The binder covers a face of the Actinomycetes immunity protein Imm1 that is built mostly from strands, where tyrosines and isoleucines lie among polar and charged side chains. Loops and the C-terminal tail form its rim. The binder is a nanobody, numbered sequentially along its chain rather than by an antibody scheme. All structures and binding changes here are computed predictions, not experimental observations.

Target sequence: MSREPVLRATSESGDVILDPSEDALFMMFEDLEAGDSTYLIVESLTDATGQTYAQSARNDDGTYIVEYRDGRPDRHFGADAQDMRTAHSLIAGWACEIPGWREDVTWRPVSF

Starting nanobody: EVQLVESGGGLVQAGGSLRLSCVASGITFDLNAMAWYRQPPGNERDWVATIMSRHIKYADSVKGRFTVSRDNAKNTLYLQMNSLEPEDTATYYCWDPIRHIWGQGTLVTVSS

Backbone model:
């Protein structure tokens, strides 16, 4: 019996990676850094509502927007990461449940 | 079920303006990454713009002429197109990379 995937990573090209490793996510961030992609998103597939995901994009100044949604529209948080490696650490930490990602930056609520 | 419906396309003279709309139903996408793409006749889809929360990035060919905005009360993504050129002729699509959903598209024809 094969295990069902729990994560789906998506890039601008429409490429999909199921259950991405830290290294696969790093390669996706390299595409953002090079300008070959404009966003990446990692969605939790165990949440059928589509309200559990993390996303990142590169700013023109080389910093990164990093955001995650924690199960509900009113629980959406963002931070600016100084560089690609910091943004990768946050997204990989969220995706792979590596302790420390919540504390490594100051997360701020994002709302309309 | 989640649907994206584009509208606002039509025939316009070079130098003119159009505003495209993409209405989402079945989910709230207020902070989701969303993108606009276009497909010129006989060609592949080209990326136009991406919005993630408040971060917006444009393809070089449209920068300064096109503006993306979002109206969360109407669950609608907009593409304001100014100073239109014949090269902007294409079917325009909105894209939800989290749910992997394309809209059906709206045709823009720019006459010289």

At the start, the nanobody's CDR1 loop lies against target Arg69 and the tail residues Val110 and Phe112. CDR2 crosses the strands around target Gln55 and Glu67, CDR3 covers target Arg8, Tyr39 and Ile41, and framework Trp47 rests on target Glu12 and Thr38.

Step 1 is N32H in CDR1, and the predicted binding outcome, compared with the starting design, is a wash. Binder Asn32 hydrogen-bonds to target Tyr53, while histidine lies against the same ring and makes a backbone hydrogen bond with that residue. One arrangement seems as useful as the other, and Asn32 stays.

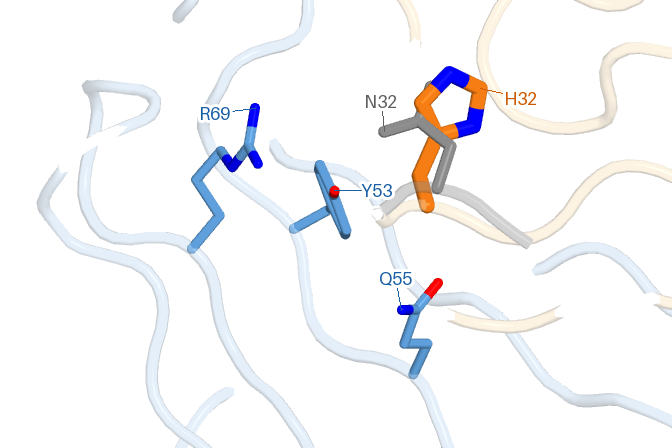
N32H beside target Tyr53, Gln55 and Arg69, with the old side chain gray, the new one orange and target residues blue. In every panel, a dashed line is a polar contact in that particular model; the text follows the consensus of the predictions, so the two can differ.

In step 2, the L31M mutant should bind the target more avidly than the best design so far. In CDR1, Leu31 touches target His76, Val110 and Phe112 and has a backbone hydrogen bond to Gln55, whereas methionine finds no lasting partner. Binder Ala33 also loses its bond to target Gln55, and binder Met52 trades target Ala57 for Tyr39. These contacts do not explain the gain, but Met31 is carried forward.

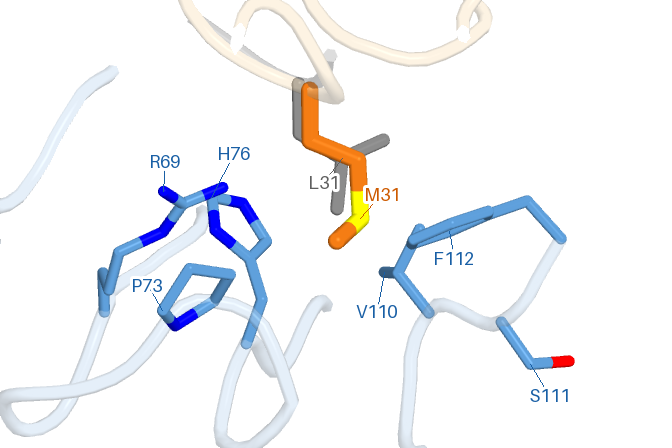
L31M near target His76, Val110 and Phe112.

Step 3 evaluates D30S, and this binder is predicted to bind more weakly than the best design so far. Asp30 in CDR1 forms a salt bridge with target Arg69, which neutral serine cannot do. The variant cannot be placed reliably on the target, so the missing charge is only a plausible cause. Asp30 stays.

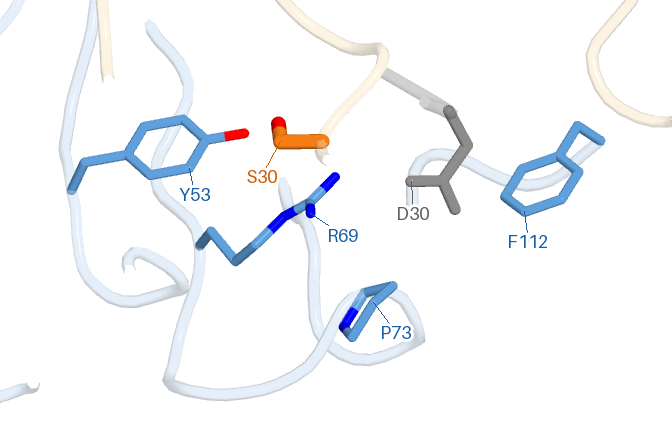
D30S laid onto the earlier design's pose, near target Arg69, Pro73 and Phe112.

Step 4 pairs T50V in CDR2 with P97I in CDR3, which improves predicted affinity. Valine sits against target Tyr39 as threonine did, and isoleucine takes over proline's contacts with target Tyr39 and Ile41. Branched hydrocarbons may suit this nonpolar patch better, though neither edit can be credited alone. Binder Tyr37 replaces binder Trp95 as the hydrogen-bond partner of target Tyr39, while binder Lys57 and Asn72 bond to the target backbone at Arg58 and Phe112, respectively. Both edits are kept.

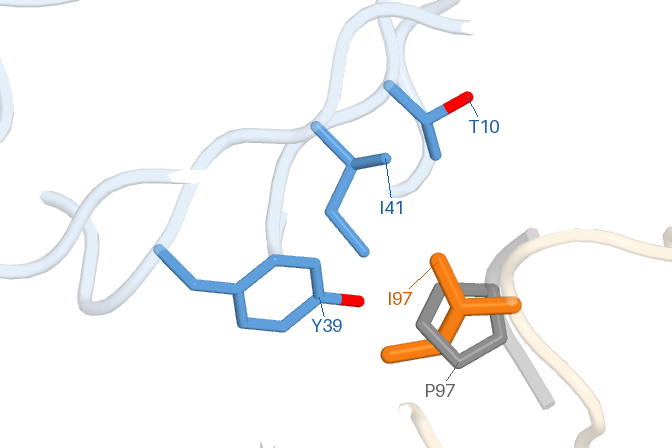
P97I beside target Thr10, Tyr39 and Ile41.

For M52L in step 5, the computed outcome against the best design so far is a gain. In CDR2, Met52 touches target Tyr39 and Gln55, and leucine retains only Gln55. Around it, however, binder His55 and Lys57 gain hydrogen bonds to target Glu67 and Asn59, respectively, and binder Asn32 settles against target Tyr53. The shorter, less flexible leucine may let its neighbours seat better. Leu52 is adopted.

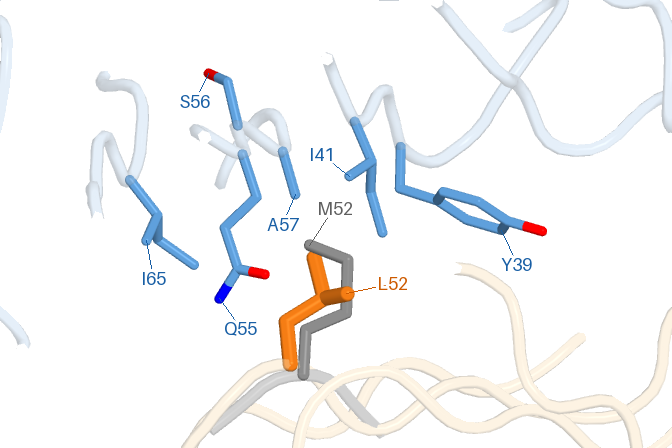
M52L among target Tyr39, Gln55 and Ala57.

The D30E and S53G mutant of step 6 should bind far less avidly than the best design so far. Binder Glu30 preserves the salt bridge to target Arg69 and exchanges contact with Phe112 for a hydrogen bond to Gln51. In CDR2, glycine lacks the hydroxyl through which Ser53 bonds to target Glu67, and it only grazes the surface. The bonds just gained by binder His55 and Lys57 also disappear, suggesting a loosened loop. Neither edit is kept.

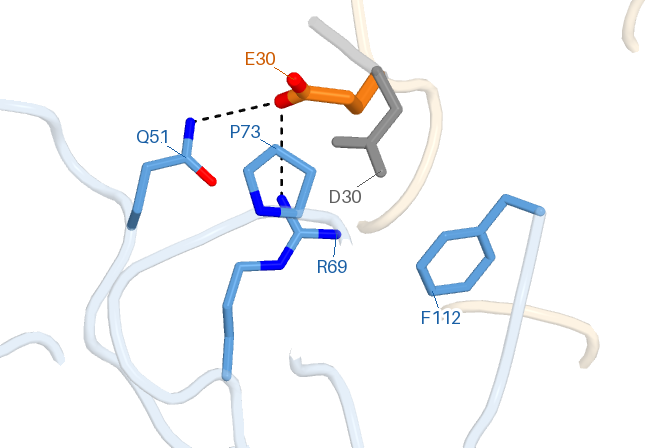
D30E near target Gln51, Arg69 and Phe112.

Step 7 tests D30S with L52Y, giving a binder expected to bind far more weakly. No dependable model of the complex emerges. Serine again removes the charge facing target Arg69, and tyrosine may be too bulky for the place binder Leu52 occupies against target Gln55. Both are dropped.

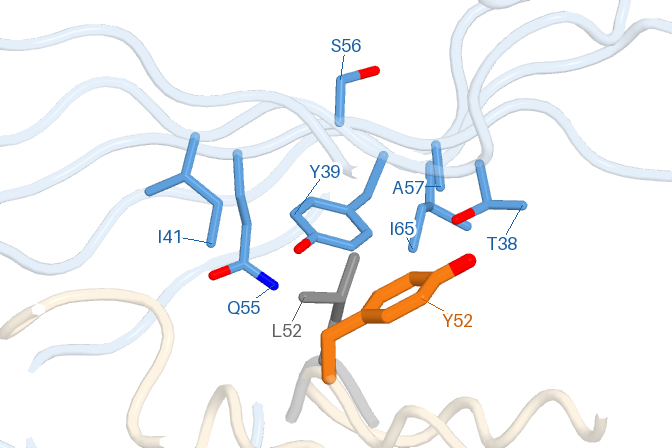
L52Y with target Tyr39, Gln55 and Ile65.

Step 8, R54Y with H55R in CDR2, weakens predicted affinity. Binder position 54 moves from target Phe112 to Val110. At binder position 55, arginine still leans on target Ile65 but hydrogen-bonds to Asn59 instead of Glu67. Binder Lys57 loses its own bond to that asparagine, perhaps displaced by the longer side chain, and binder Asn32 no longer lies against target Tyr53. The pair is discarded.

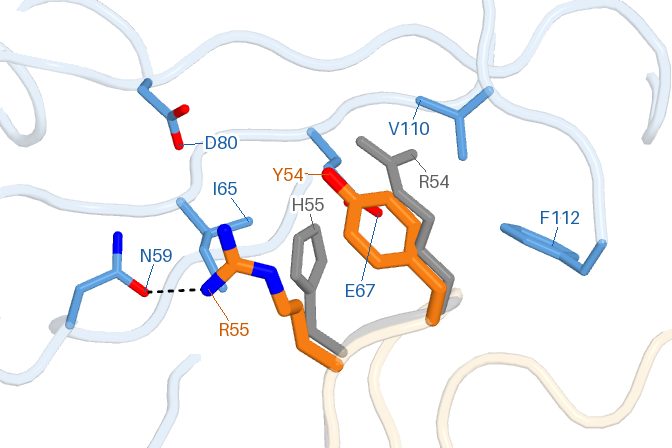
R54Y and H55R near target Asn59, Ile65, Glu67 and Val110.

The modelled outcome for step 9, L52R with S53T, is a large loss against the best design so far. How this variant would sit is uncertain. Arginine brings a long, charged chain to where binder Leu52 meets target Gln55, and threonine's extra methyl could crowd the hydrogen bond to target Glu67. Either might be responsible, and neither is retained.

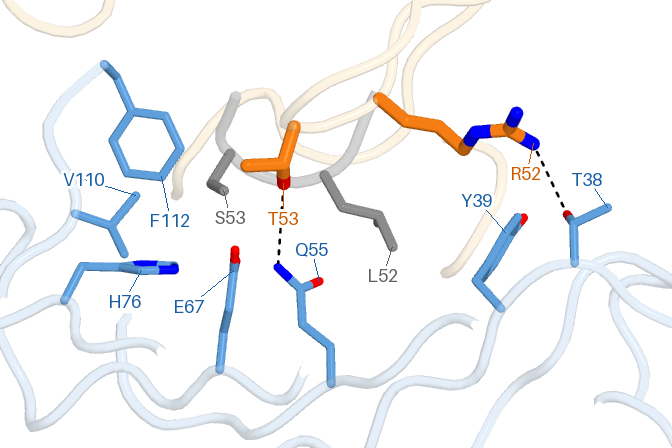
L52R and S53T with target Tyr39, Gln55 and Glu67.

In step 10, the L52N and H100R mutant should hold the target much less tightly. It too lacks a trustworthy placement. Asparagine is close to leucine in size but polar, so it may pack poorly by target Gln55. In CDR3, arginine may fail to reproduce the fit and hydrogen bonds of His100 with target Arg8 and Thr10, and could repel Arg8. Both edits are set aside.

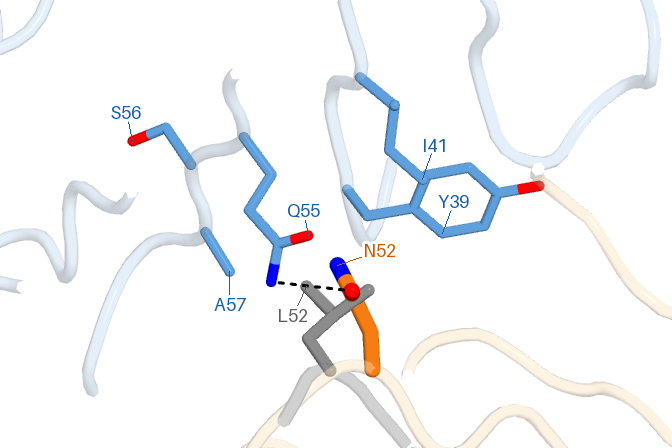
L52N with target Tyr39, Ile41 and Gln55.

Step 11 evaluates S53A alone, and this binder is predicted to bind more weakly than the best design so far. Alanine keeps serine's contact with target Phe112 but cannot hydrogen-bond to Glu67, and binder Lys57 lets go of target Asn59. Since the edit removes only a hydroxyl, it is good evidence that this group matters. Ser53 stays.

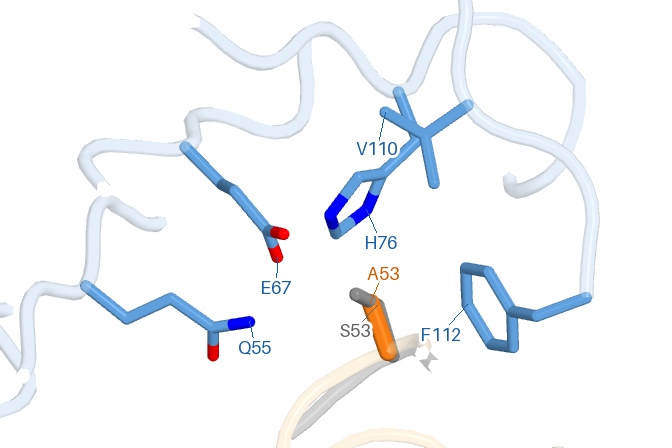
S53A beside target Glu67, His76 and Phe112.

Step 12 combines N32R and I98T, which sharply weakens computed affinity and leaves the binding geometry unresolved. Binder Asn32 hydrogen-bonds to target Tyr53 and Gln55, and arginine would put bulk and positive charge near target Arg69. In CDR3, Ile98 rests on target Ile41, Glu43, Gly50 and Tyr53, where threonine would offer less nonpolar surface. Both changes could hurt, and both are dropped.

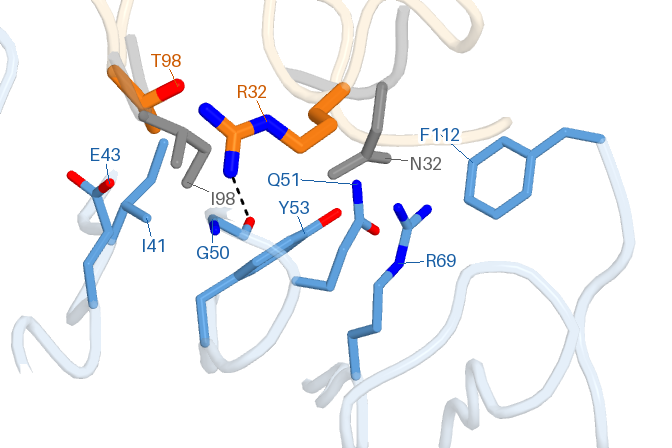
N32R and I98T with target Ile41, Glu43, Tyr53 and Arg69.

For N32D with H100Q in step 13, the predicted result relative to the best design so far is a gain. Binder Asp32 keeps asparagine's hydrogen bonds to target Tyr53 and Gln55 and adds a salt bridge to Arg69. Binder Gln100 still touches target Arg8 but gives up histidine's hydrogen bonds to Arg8 and Thr10, and binder Ile98 leaves target Ile41. The new charge pair plausibly outweighs these losses, although its effect is not isolated. Both edits go forward.

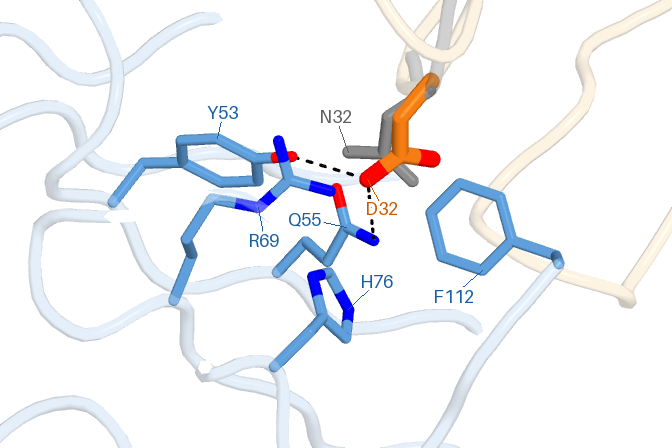
N32D beside target Tyr53, Gln55 and Arg69.

The M31L and A33P mutant of step 14 should bind more avidly than the best design so far. Unlike the disengaged methionine, the restored binder Leu31 nestles against target His76, Val110, Ser111 and Phe112. Binder Pro33 rests on target Ile41 and Tyr53, where alanine hardly reached the surface, and may also stiffen CDR1. Binder Leu52, Ser53 and Lys57 pick up target Tyr39, His76 and Thr38, respectively. The added packing appears to repay the loss of binder Asp30's salt bridge and Asp32's hydrogen bonds. The edits are kept together.

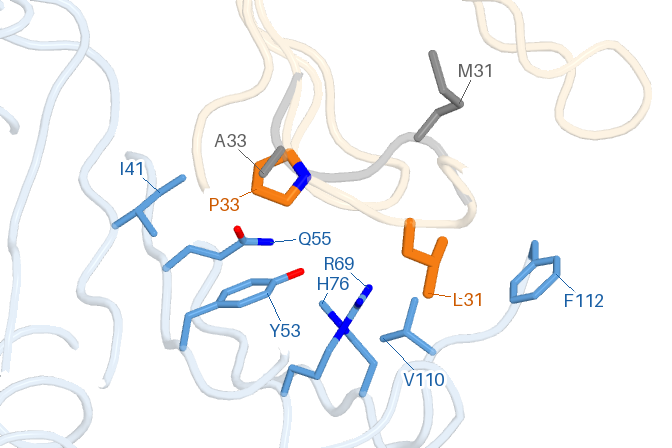
M31L and A33P, with the old binder laid onto the new pose, near target Ile41, Tyr53, His76 and Phe112.

Step 15 tests S53V with R54Q, and the binder is expected to bind far more weakly. Valine touches target His76 and Phe112 but cannot make serine's bond to Glu67. Binder Gln54 bonds to that glutamate, abandoning arginine's link to the backbone of target Ser111. Binder Leu31 also slips off target His76 and Val110, and new polar contacts elsewhere apparently do not compensate. Neither edit survives.

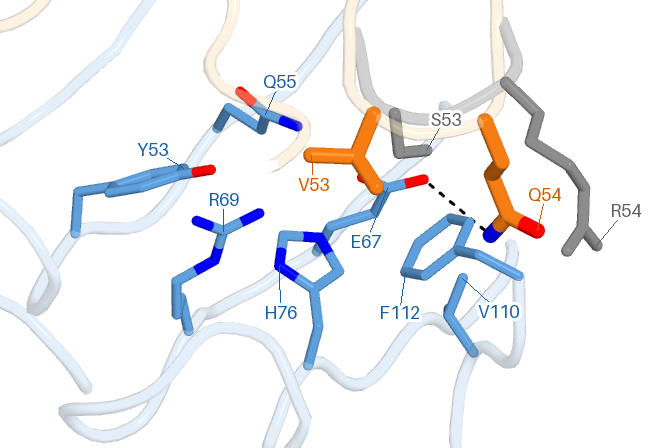
S53V and R54Q near target Glu67, His76, Val110 and Phe112.

Step 16, D30T with L52A, greatly lowers predicted affinity. Binder Thr30 stays against target Phe112 and adds a backbone hydrogen bond to Arg69. Alanine, however, scarcely reaches target Gln55 and loses leucine's contact with Tyr39, probably leaving a gap under CDR2. Binder Arg54 also swings from target Ser111 to Val66 and Glu67. Both edits are rejected.

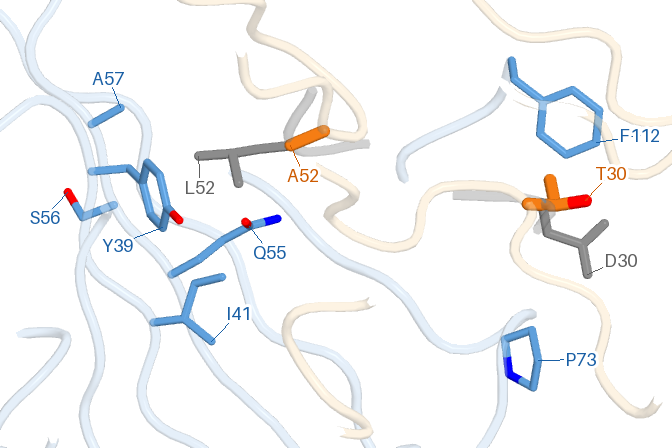
D30T and L52A with target Tyr39, Gln55 and Phe112.

For L31M with I97M in step 17, the computed outcome against the best design so far is a large loss. Binder Met31 retains target Val110 and Phe112 but not His76 or Ser111, while binder Met97 meets target Tyr39 and Ile41 just as isoleucine did. Binder His55 and Lys57 lose their bonds to target Glu67 and Asn59. Because L31M was favorable in step 2, either its effect depends on the surrounding residues or I97M carries the cost. Neither is kept.

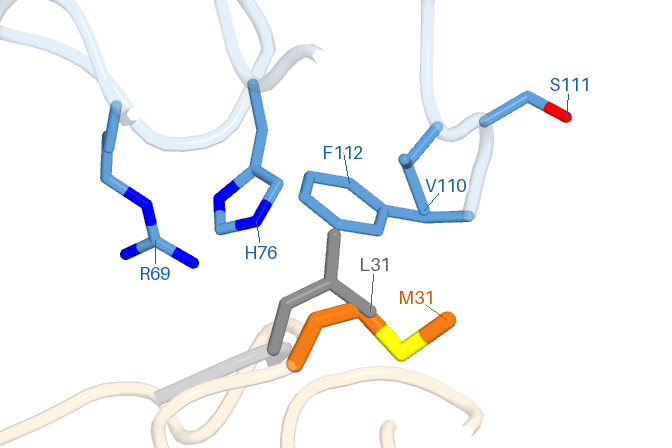
L31M beside target His76, Val110, Ser111 and Phe112.

The overall best is the design from step 14, which has a confidently modelled interface and is predicted to bind far better than the start. It carries N32D, A33P, T50V, M52L, P97I and H100Q, with position 31 back at leucine.

Final nanobody: EVQLVESGGGLVQAGGSLRLSCVASGITFDLDPMAWYRQPPGNERDWVAVILSRHIKYADSVKGRFTVSRDNAKNTLYLQMNSLEPEDTATYYCWDIIRQIWGQGTLVTVSS

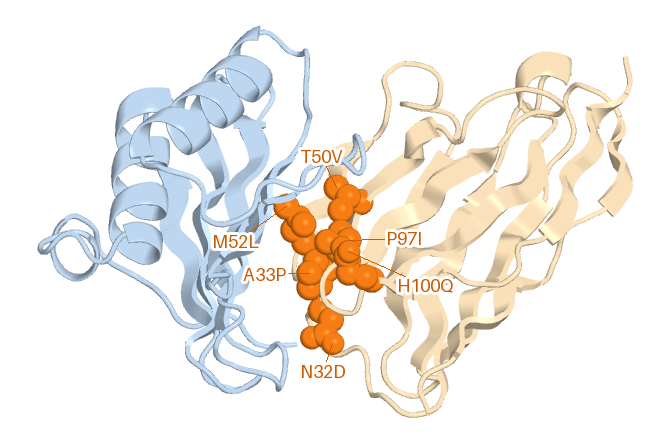
The whole final complex, with the target pale blue, the binder pale orange and side chains that differ from the start as orange spheres.

The predictions favor compact nonpolar side chains over target Tyr39, Ile41 and Tyr53, supplied by binder Pro33, Val50, Leu52, Ile97 and Ile98. Leucine is the preferred residue at binder position 52, where variants with tyrosine, arginine, asparagine or alanine all fare much worse, though each carries a second edit. In the final CDR1, Leu31 suits target His76 and the tail, even though methionine is preferred in the starting context.

Among polar contacts, the predictions favor an aspartate facing target Arg69, first from binder position 30 and finally from 32. They also favor binder Ser53 and His55 bonding to target Glu67, and binder Lys57 reaching target Asn59. The changes to avoid are removing or crowding the hydroxyl of binder Ser53, replacing binder Asp30 and, on the weaker evidence of paired edits, introducing arginine beside target Arg8 or Arg69.